Substitutions in a minibinder against a Desulfovibrionales anti-sigma factor antagonist

The starting design was an 89-residue helical minibinder that could not be placed with confidence on its target, an anti-sigma factor antagonist from Desulfovibrionales.

Target sequence: MQIDVSQIQDIVVIKPSGSMDATTTNIFVNACQESLDAGAVKILIDLAGIEYMSSAGLRGILTLLKGSRAKKVPVAFCNLQPMVSEVFKISGFTAMMPIYDTAEAALAKL

Starting design: GGGHMSEELRELIRKASRFLYRLALEIGKTDREAGRKIYEAVEDLLERAEEEGSEEVREEIAELIIAAMEPYEAAIAKKKRKKKKKKKQ

Co-folded model of the target and the binder:
Amino acid sequence: MQIDVSQIQDIVVIKPSGSMDATTTNIFVNACQESLDAGAVKILIDLAGIEYMSSAGLRGILTLLKGSRAKKVPVAFCNLQPMVSEVFKISGFTAMMPIYDTAEAALAKL
Amino acid sequence: GGGHMSEELRELIRKASRFLYRLALEIGKTDREAGRKIYEAVEDLLERAEEEGSEEVREEIAELIIAAMEPYEAAIAKKKRKKKKKKKQ
Repeated sequence: MQIDVSQIQDIVVIKPSGSMDATTTNIFVNACQESLDAGAVKILIDLAGIEYMSSAGLRGILTLLKGSRAKKVPVAFCNLQPMVSEVFKISGFTAMMPIYDTAEAALAKL
Repeated sequence: GGGHMSEELRELIRKASRFLYRLALEIGKTDREAGRKIYEAVEDLLERAEEEGSEEVREEIAELIIAAMEPYEAAIAKKKRKKKKKKKQ
């Protein structure tokens, strides 16, 4: 798994690529936690590079949401592929956080 | 409408519980106790949902779905292995 971290204005953009499963989720969670610890004030997770997300991946997302909520840092997601989108919907994540079709749409709203 | 709980949260609980009952049934085909444990956890959540805050309920739903997906993923993998082994030389 590769993770690209960038910043656009006051938004930290975290873009993981590959599968989010039991062997890779810690890399993603650590990147997110590092951004929160460094004082990120807004975070966008770009999931365009994630085709598959296991139960471990979903736990990583929940860990991020709990950490961002504790620090009152808004988090949004974008570019969900169909499998990931369906799992987010069923898991209730769509009611817990903003999800956008594109990074451009997310950046305009954050 | 009326009630203590928002309409959005009620709908989430309905959708999530239906999905979880389906997972419990599927898991139970290969691991009866694991399926039963998931079913009982859903029943427990439904009993307590009116007493908990909306944020706690949403988190519990997510936690339960994640916990159910682990044995479901294992059950699916076992089915695929069994199918391949039984079918061919």

All structures and binding effects were computed, and experiments might show otherwise. Each design was made by substituting binder residues in the incumbent, the best design up to that point.

Design 1 carried E73P in helix 3, where the contacts of Glu73 were unknown. It was predicted to be a looser binder than the incumbent. Its placement remained uncertain, but proline lacks a backbone amide hydrogen and may have disturbed the helix.

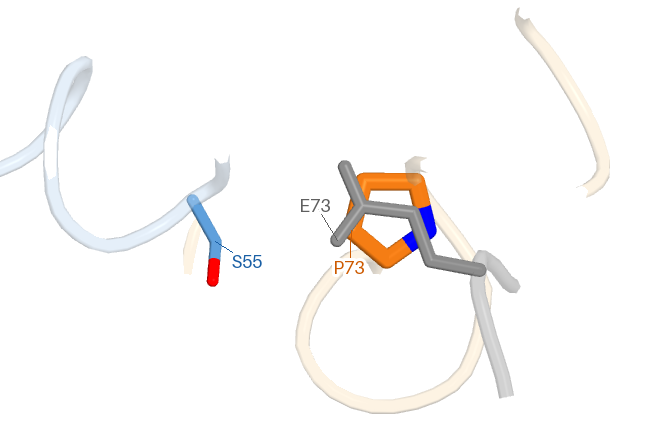
E73P near target Ser55, with the old binder laid onto the new pose, the old side chain gray, the new one orange and the target blue. Only one of the repeated predictions is pictured each time, with dashes for its possible hydrogen bonds; a bond that most other predictions lack is treated as absent in the text.

Design 2 combined R58M and I66Y, at helix 3 positions with no established partners. The pair decreased the predicted affinity. No reliable pose emerged to show whether the lost charge or the added bulk mattered.

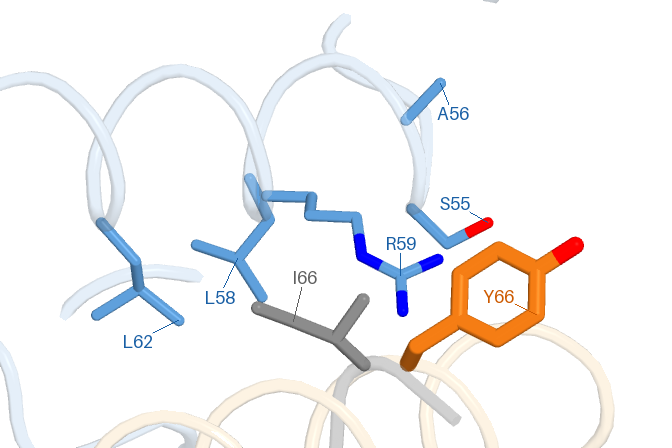
I66Y with target Ser55, Ala56, Leu58, Arg59 and Leu62.

Design 3 introduced E63N and E70D, shortening two helix 3 glutamates whose contacts were likewise unknown. Computed affinity was reduced. The binder still had no settled position, leaving the result unexplained.

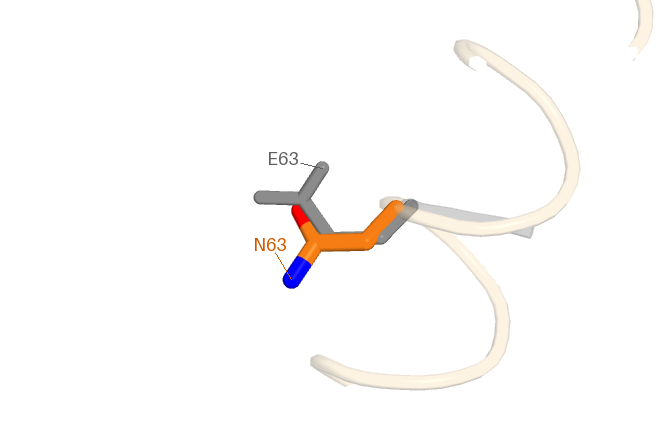
E63N, with the old binder laid onto the new pose and no target residue close enough to draw.

Design 4 made E59Y and A62I, again at helix 3 positions without assigned contacts. The predicted affinity was higher, and this design became the incumbent. The binder now adopted a defined pose. Its Tyr59 lay against target Leu62, Leu65, Lys66 and Met96 and hydrogen-bonded to target Arg69, while its Ile62 met target Leu62 and Phe93. Larger, more hydrophobic side chains probably suited this mostly nonpolar patch, although neither substitution was tested alone.

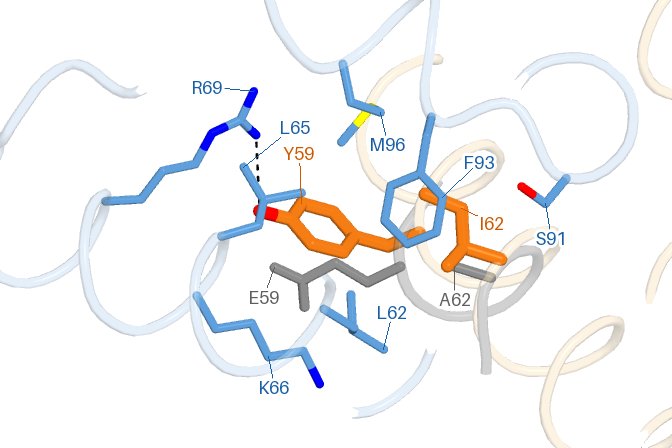
E59Y and A62I with target Leu62, Leu65, Lys66, Arg69, Phe93 and Met96.

Design 5 carried F19L in helix 1, where Phe19 rested against target Ile90. It was predicted to bind far more loosely than the incumbent. The defined pose was lost, suggesting that leucine could not replace the reach and broad face of the aromatic ring.

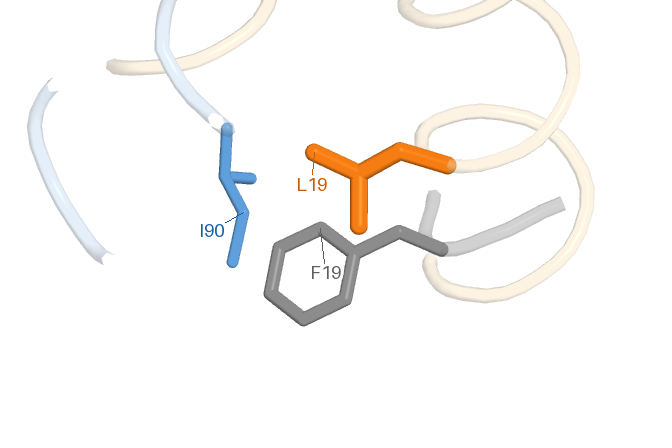
F19L beside target Ile90.

Design 6 paired E55W with I62V in helix 3. Binder Glu55 had formed a salt bridge with target Arg69, and binder Ile62 had contacted target Leu62 and Phe93. The changes greatly decreased the modelled affinity. The binder could no longer be placed reliably, perhaps because it had given up both a charge pair and some nonpolar packing.

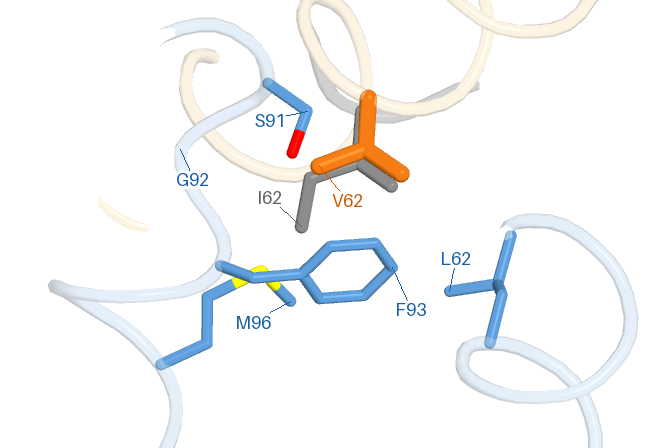
I62V with target Leu62, Ser91, Gly92, Phe93 and Met96.

Design 7 combined the same I62V with E8A, at a helix 1 glutamate that grazed target Ala95. Predicted affinity was reduced. Binder Ala8 made no consistent contact, while Val62 sat against target Leu62, Ser91 and Phe93. Valine may have filled this site less well than isoleucine, but neither design containing it isolated that effect.

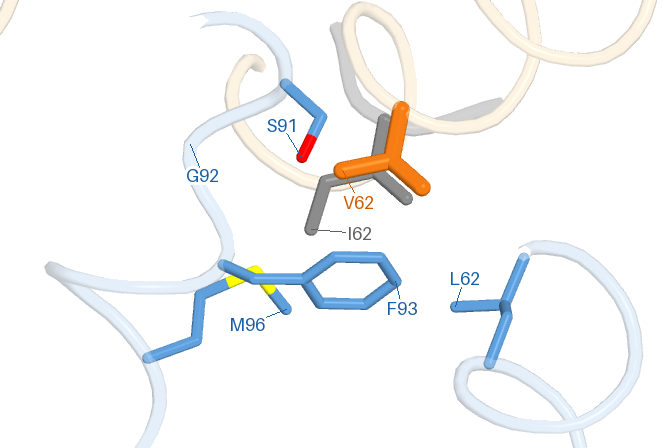
I62V among target Leu62, Ser91, Gly92, Phe93 and Met96.

Design 8 introduced E70V in helix 3, where Glu70 formed a salt bridge with target Arg59. The computed affinity was lower. Binder Val70 only brushed target Ser55, and binder Ile62 gained contact with target Met96. In this incumbent, the added packing apparently did not make up for the lost charge pair.

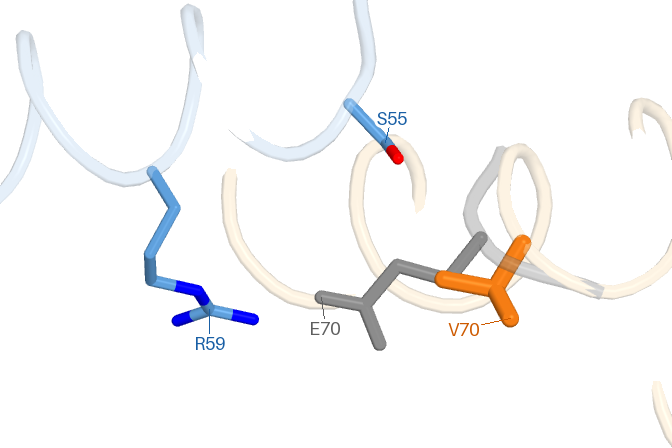
E70V with target Ser55 and Arg59.

Design 9 carried I65V, trimming a helix 3 side chain that lay against target Ser91. It was predicted to be a far tighter binder and became the incumbent. Val65 touched the same target serine, so its contacts did not explain the gain. The smaller side chain may have let the helix seat more comfortably.

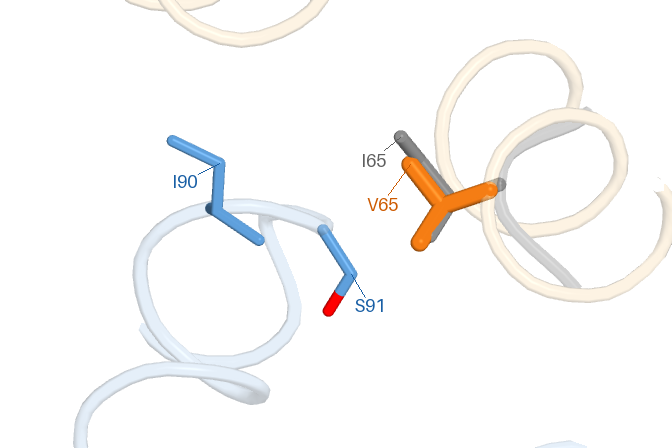
I65V with target Ile90 and Ser91.

Design 10 combined E55K and R58P. Binder Glu55 had paired with target Arg69, and binder Arg58 had leaned on target Met96. The substitutions sharply decreased the predicted affinity. Binder Lys55 found no stable partner, although Pro58 still met target Met96. Charge repulsion and a proline-distorted helix were both plausible causes.

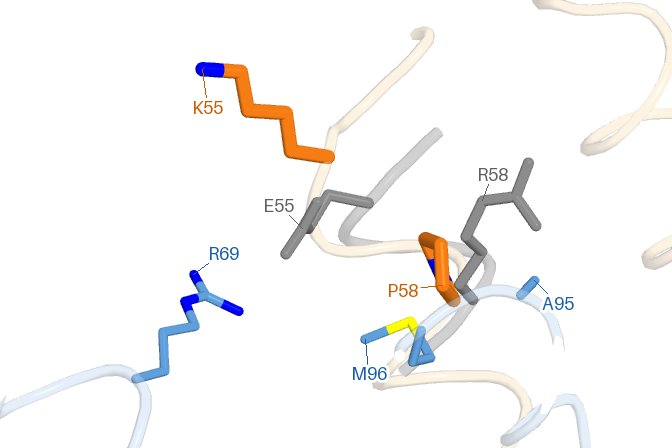
R58P and E55K with target Arg69, Ala95 and Met96.

Design 11 made E73I. Binder Glu73 had packed against target Ser54 and Ser55, hydrogen-bonding to both the backbone and the side chain of the latter. Modelled affinity was greatly reduced. No dependable pose remained, probably because isoleucine could not accept those hydrogen bonds.

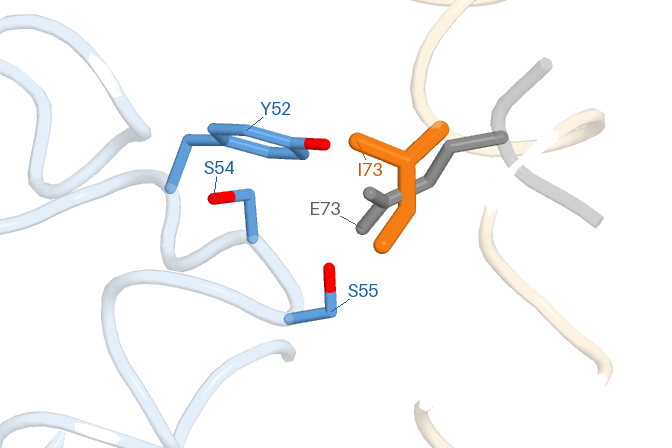
E73I laid onto the earlier design's pose, with target Tyr52, Ser54 and Ser55.

Design 12 introduced A16K in helix 1, where Ala16 lightly touched target Ile90. The predicted affinity was much lower. Binder Lys16 only skimmed target Lys89, Ile90, Ser91 and Gly92. Binder Tyr59 gained packing against target Arg69, but binder Leu12 and Glu73 lost theirs against target Gly92 and Ser54, respectively. The long, charged side chain may have shifted the binder for lack of room.

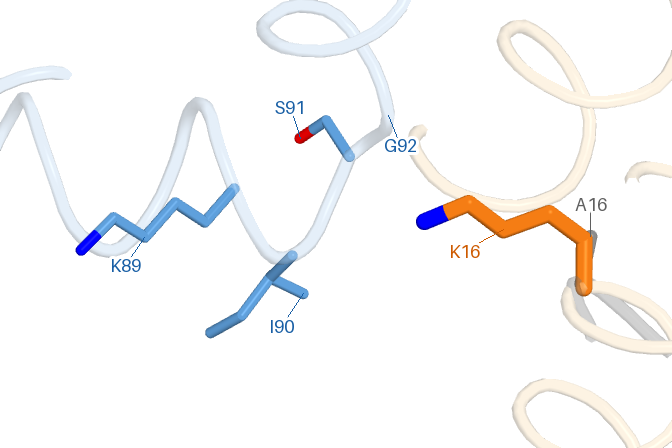
A16K with target Lys89, Ile90, Ser91 and Gly92, the old binder laid onto the new pose.

Design 13 carried I62W, at a binder isoleucine then nestled against target Leu62, Gly92 and Phe93. It was predicted to be a far looser binder than the incumbent. Its placement became uncertain, suggesting that the indole ring was too large for the site.

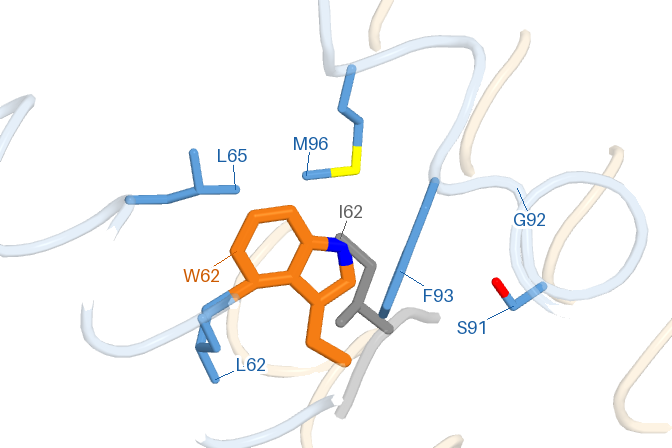
I62W with target Leu62, Leu65, Ser91, Gly92, Phe93 and Met96.

Design 14 paired A16S with E70A. Binder Ala16 had grazed target Ile90, and binder Glu70, by now without its salt bridge, had only brushed target Ser55. The pair increased the predicted affinity, and both were carried into the new incumbent. Binder Ser16 hydrogen-bonded to the backbone of target Ile90, while binder Ala70 kept the marginal contact. A small hydroxyl plausibly fitted where lysine had not, and alanine may have stabilized helix 3 at little cost, but the two effects were not separated.

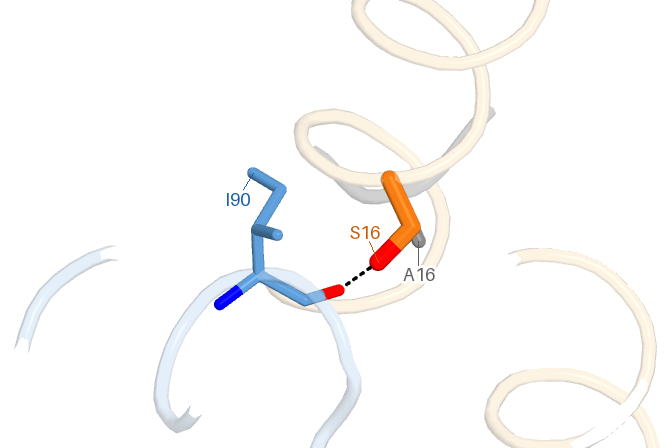
A16S beside target Ile90.

Design 15 made I27T in helix 1 and K88P at the end of helix 3, replacing residues with no lasting target contact. Computed affinity was essentially unchanged, and the incumbent was retained. Neither new residue engaged the target, which probably accounted for the tolerance.

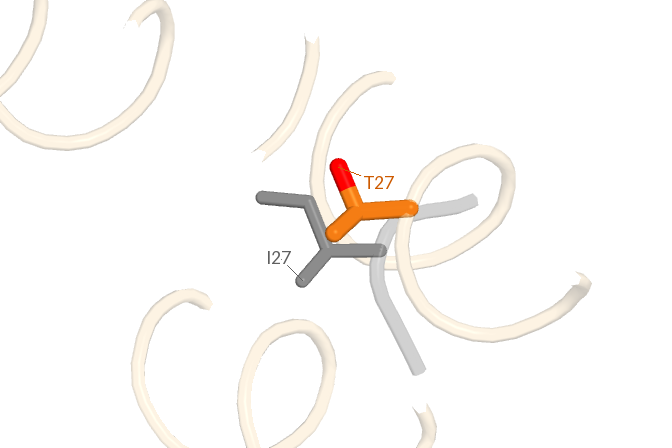
I27T, with no target residue close enough to draw.

Design 16 introduced E40R in helix 2 and S54P in helix 3, also at residues without a regular target partner. The predicted affinity was much lower. The new residues made no steady contact either. However, binder Glu55 lost its salt bridge to target Arg69, and binder Met69 lost its packing against target Ser55 and Val87, while binder Ile62 gained contact with target Met96. The effect seemed indirect, possibly a proline-induced shift of helix 3, though E40R could have contributed.

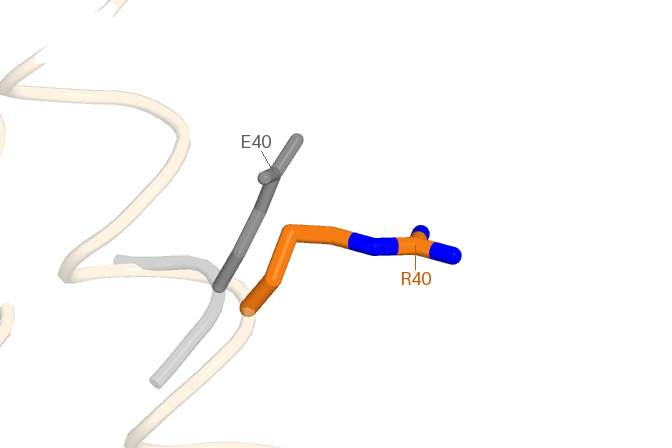
E40R, with the old binder laid onto the new pose and no target residue near enough to show.

Design 17 carried R58Y and E73Q. Binder Arg58 had rested on target Met96, and binder Glu73 had contacted target Ser54 and hydrogen-bonded to target Ser55. The design was predicted to bind far more loosely than the incumbent. It had no reliable pose. A neutral amide may have been a poorer hydrogen-bond acceptor than the carboxylate, but the tyrosine could also have been responsible.

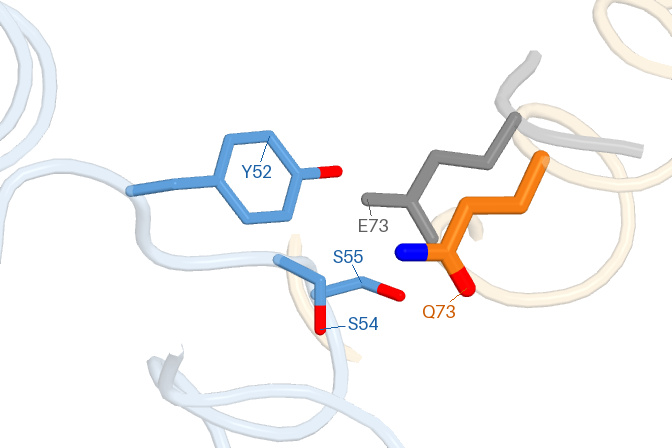
E73Q laid onto the earlier design's pose, with target Tyr52, Ser54 and Ser55.

Design 18 combined V65D and E73M, replacing the binder valine beside target Ser91 and the glutamate bonded to target Ser55. The changes greatly decreased the computed affinity. The pose again became uncertain. Burying a charge at binder position 65, losing the hydrogen bonds at position 73, or both could have caused this.

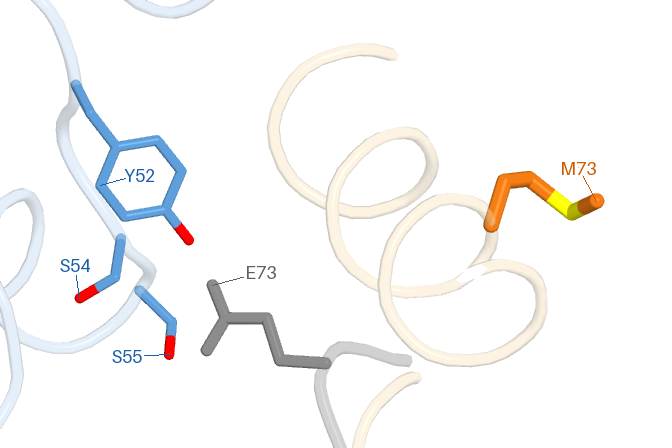
E73M laid onto the earlier design's pose, with target Tyr52, Ser54 and Ser55.

The best design overall was design 14, which carried A16S, E59Y, A62I, I65V and E70A. It had a confidently modelled interface and was predicted to bind far more tightly than the starting design.

Final design: GGGHMSEELRELIRKSSRFLYRLALEIGKTDREAGRKIYEAVEDLLERAEEEGSEEVRYEIIELVIAAMAPYEAAIAKKKRKKKKKKKQ

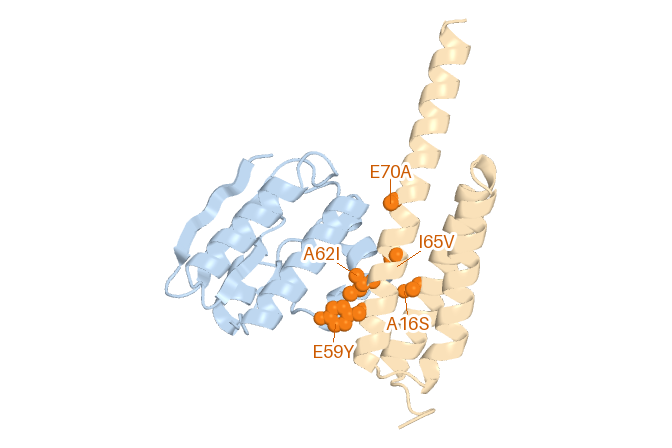
The final complex, with the target pale blue, the binder pale orange and side chains that differ from the start as orange spheres.

The predictions favored a binder that laid a hydrophobic face of helix 3 across the target's helices. Binder Tyr59 and Ile62 covered the patch around target Leu62, Phe93 and Met96, and a compact Val65 sat against target Ser91. Binder Ile66 and Met69 extended the packing over target Ser55 and Leu58, and binder Arg58 lay on target Met96. Acidic residues bordered this face: binder Glu55 paired with target Arg69, binder Glu63 paired with target Arg59 and Lys66, and binder Glu73 hydrogen-bonded to target Ser55. From helix 1, Leu12 met target Gly92, while the aromatic Phe19 and the small, polar Ser16 engaged target Ile90.

On the binder, the predictions disfavored lysine at position 16, tryptophan at 62, valine at 70, loss of the ring at 19 and replacement of Glu73. Evidence from paired substitutions also argued against valine at 62, a charge at 65, removal of Glu55 or Glu63, and proline within or just before the binding stretch of helix 3.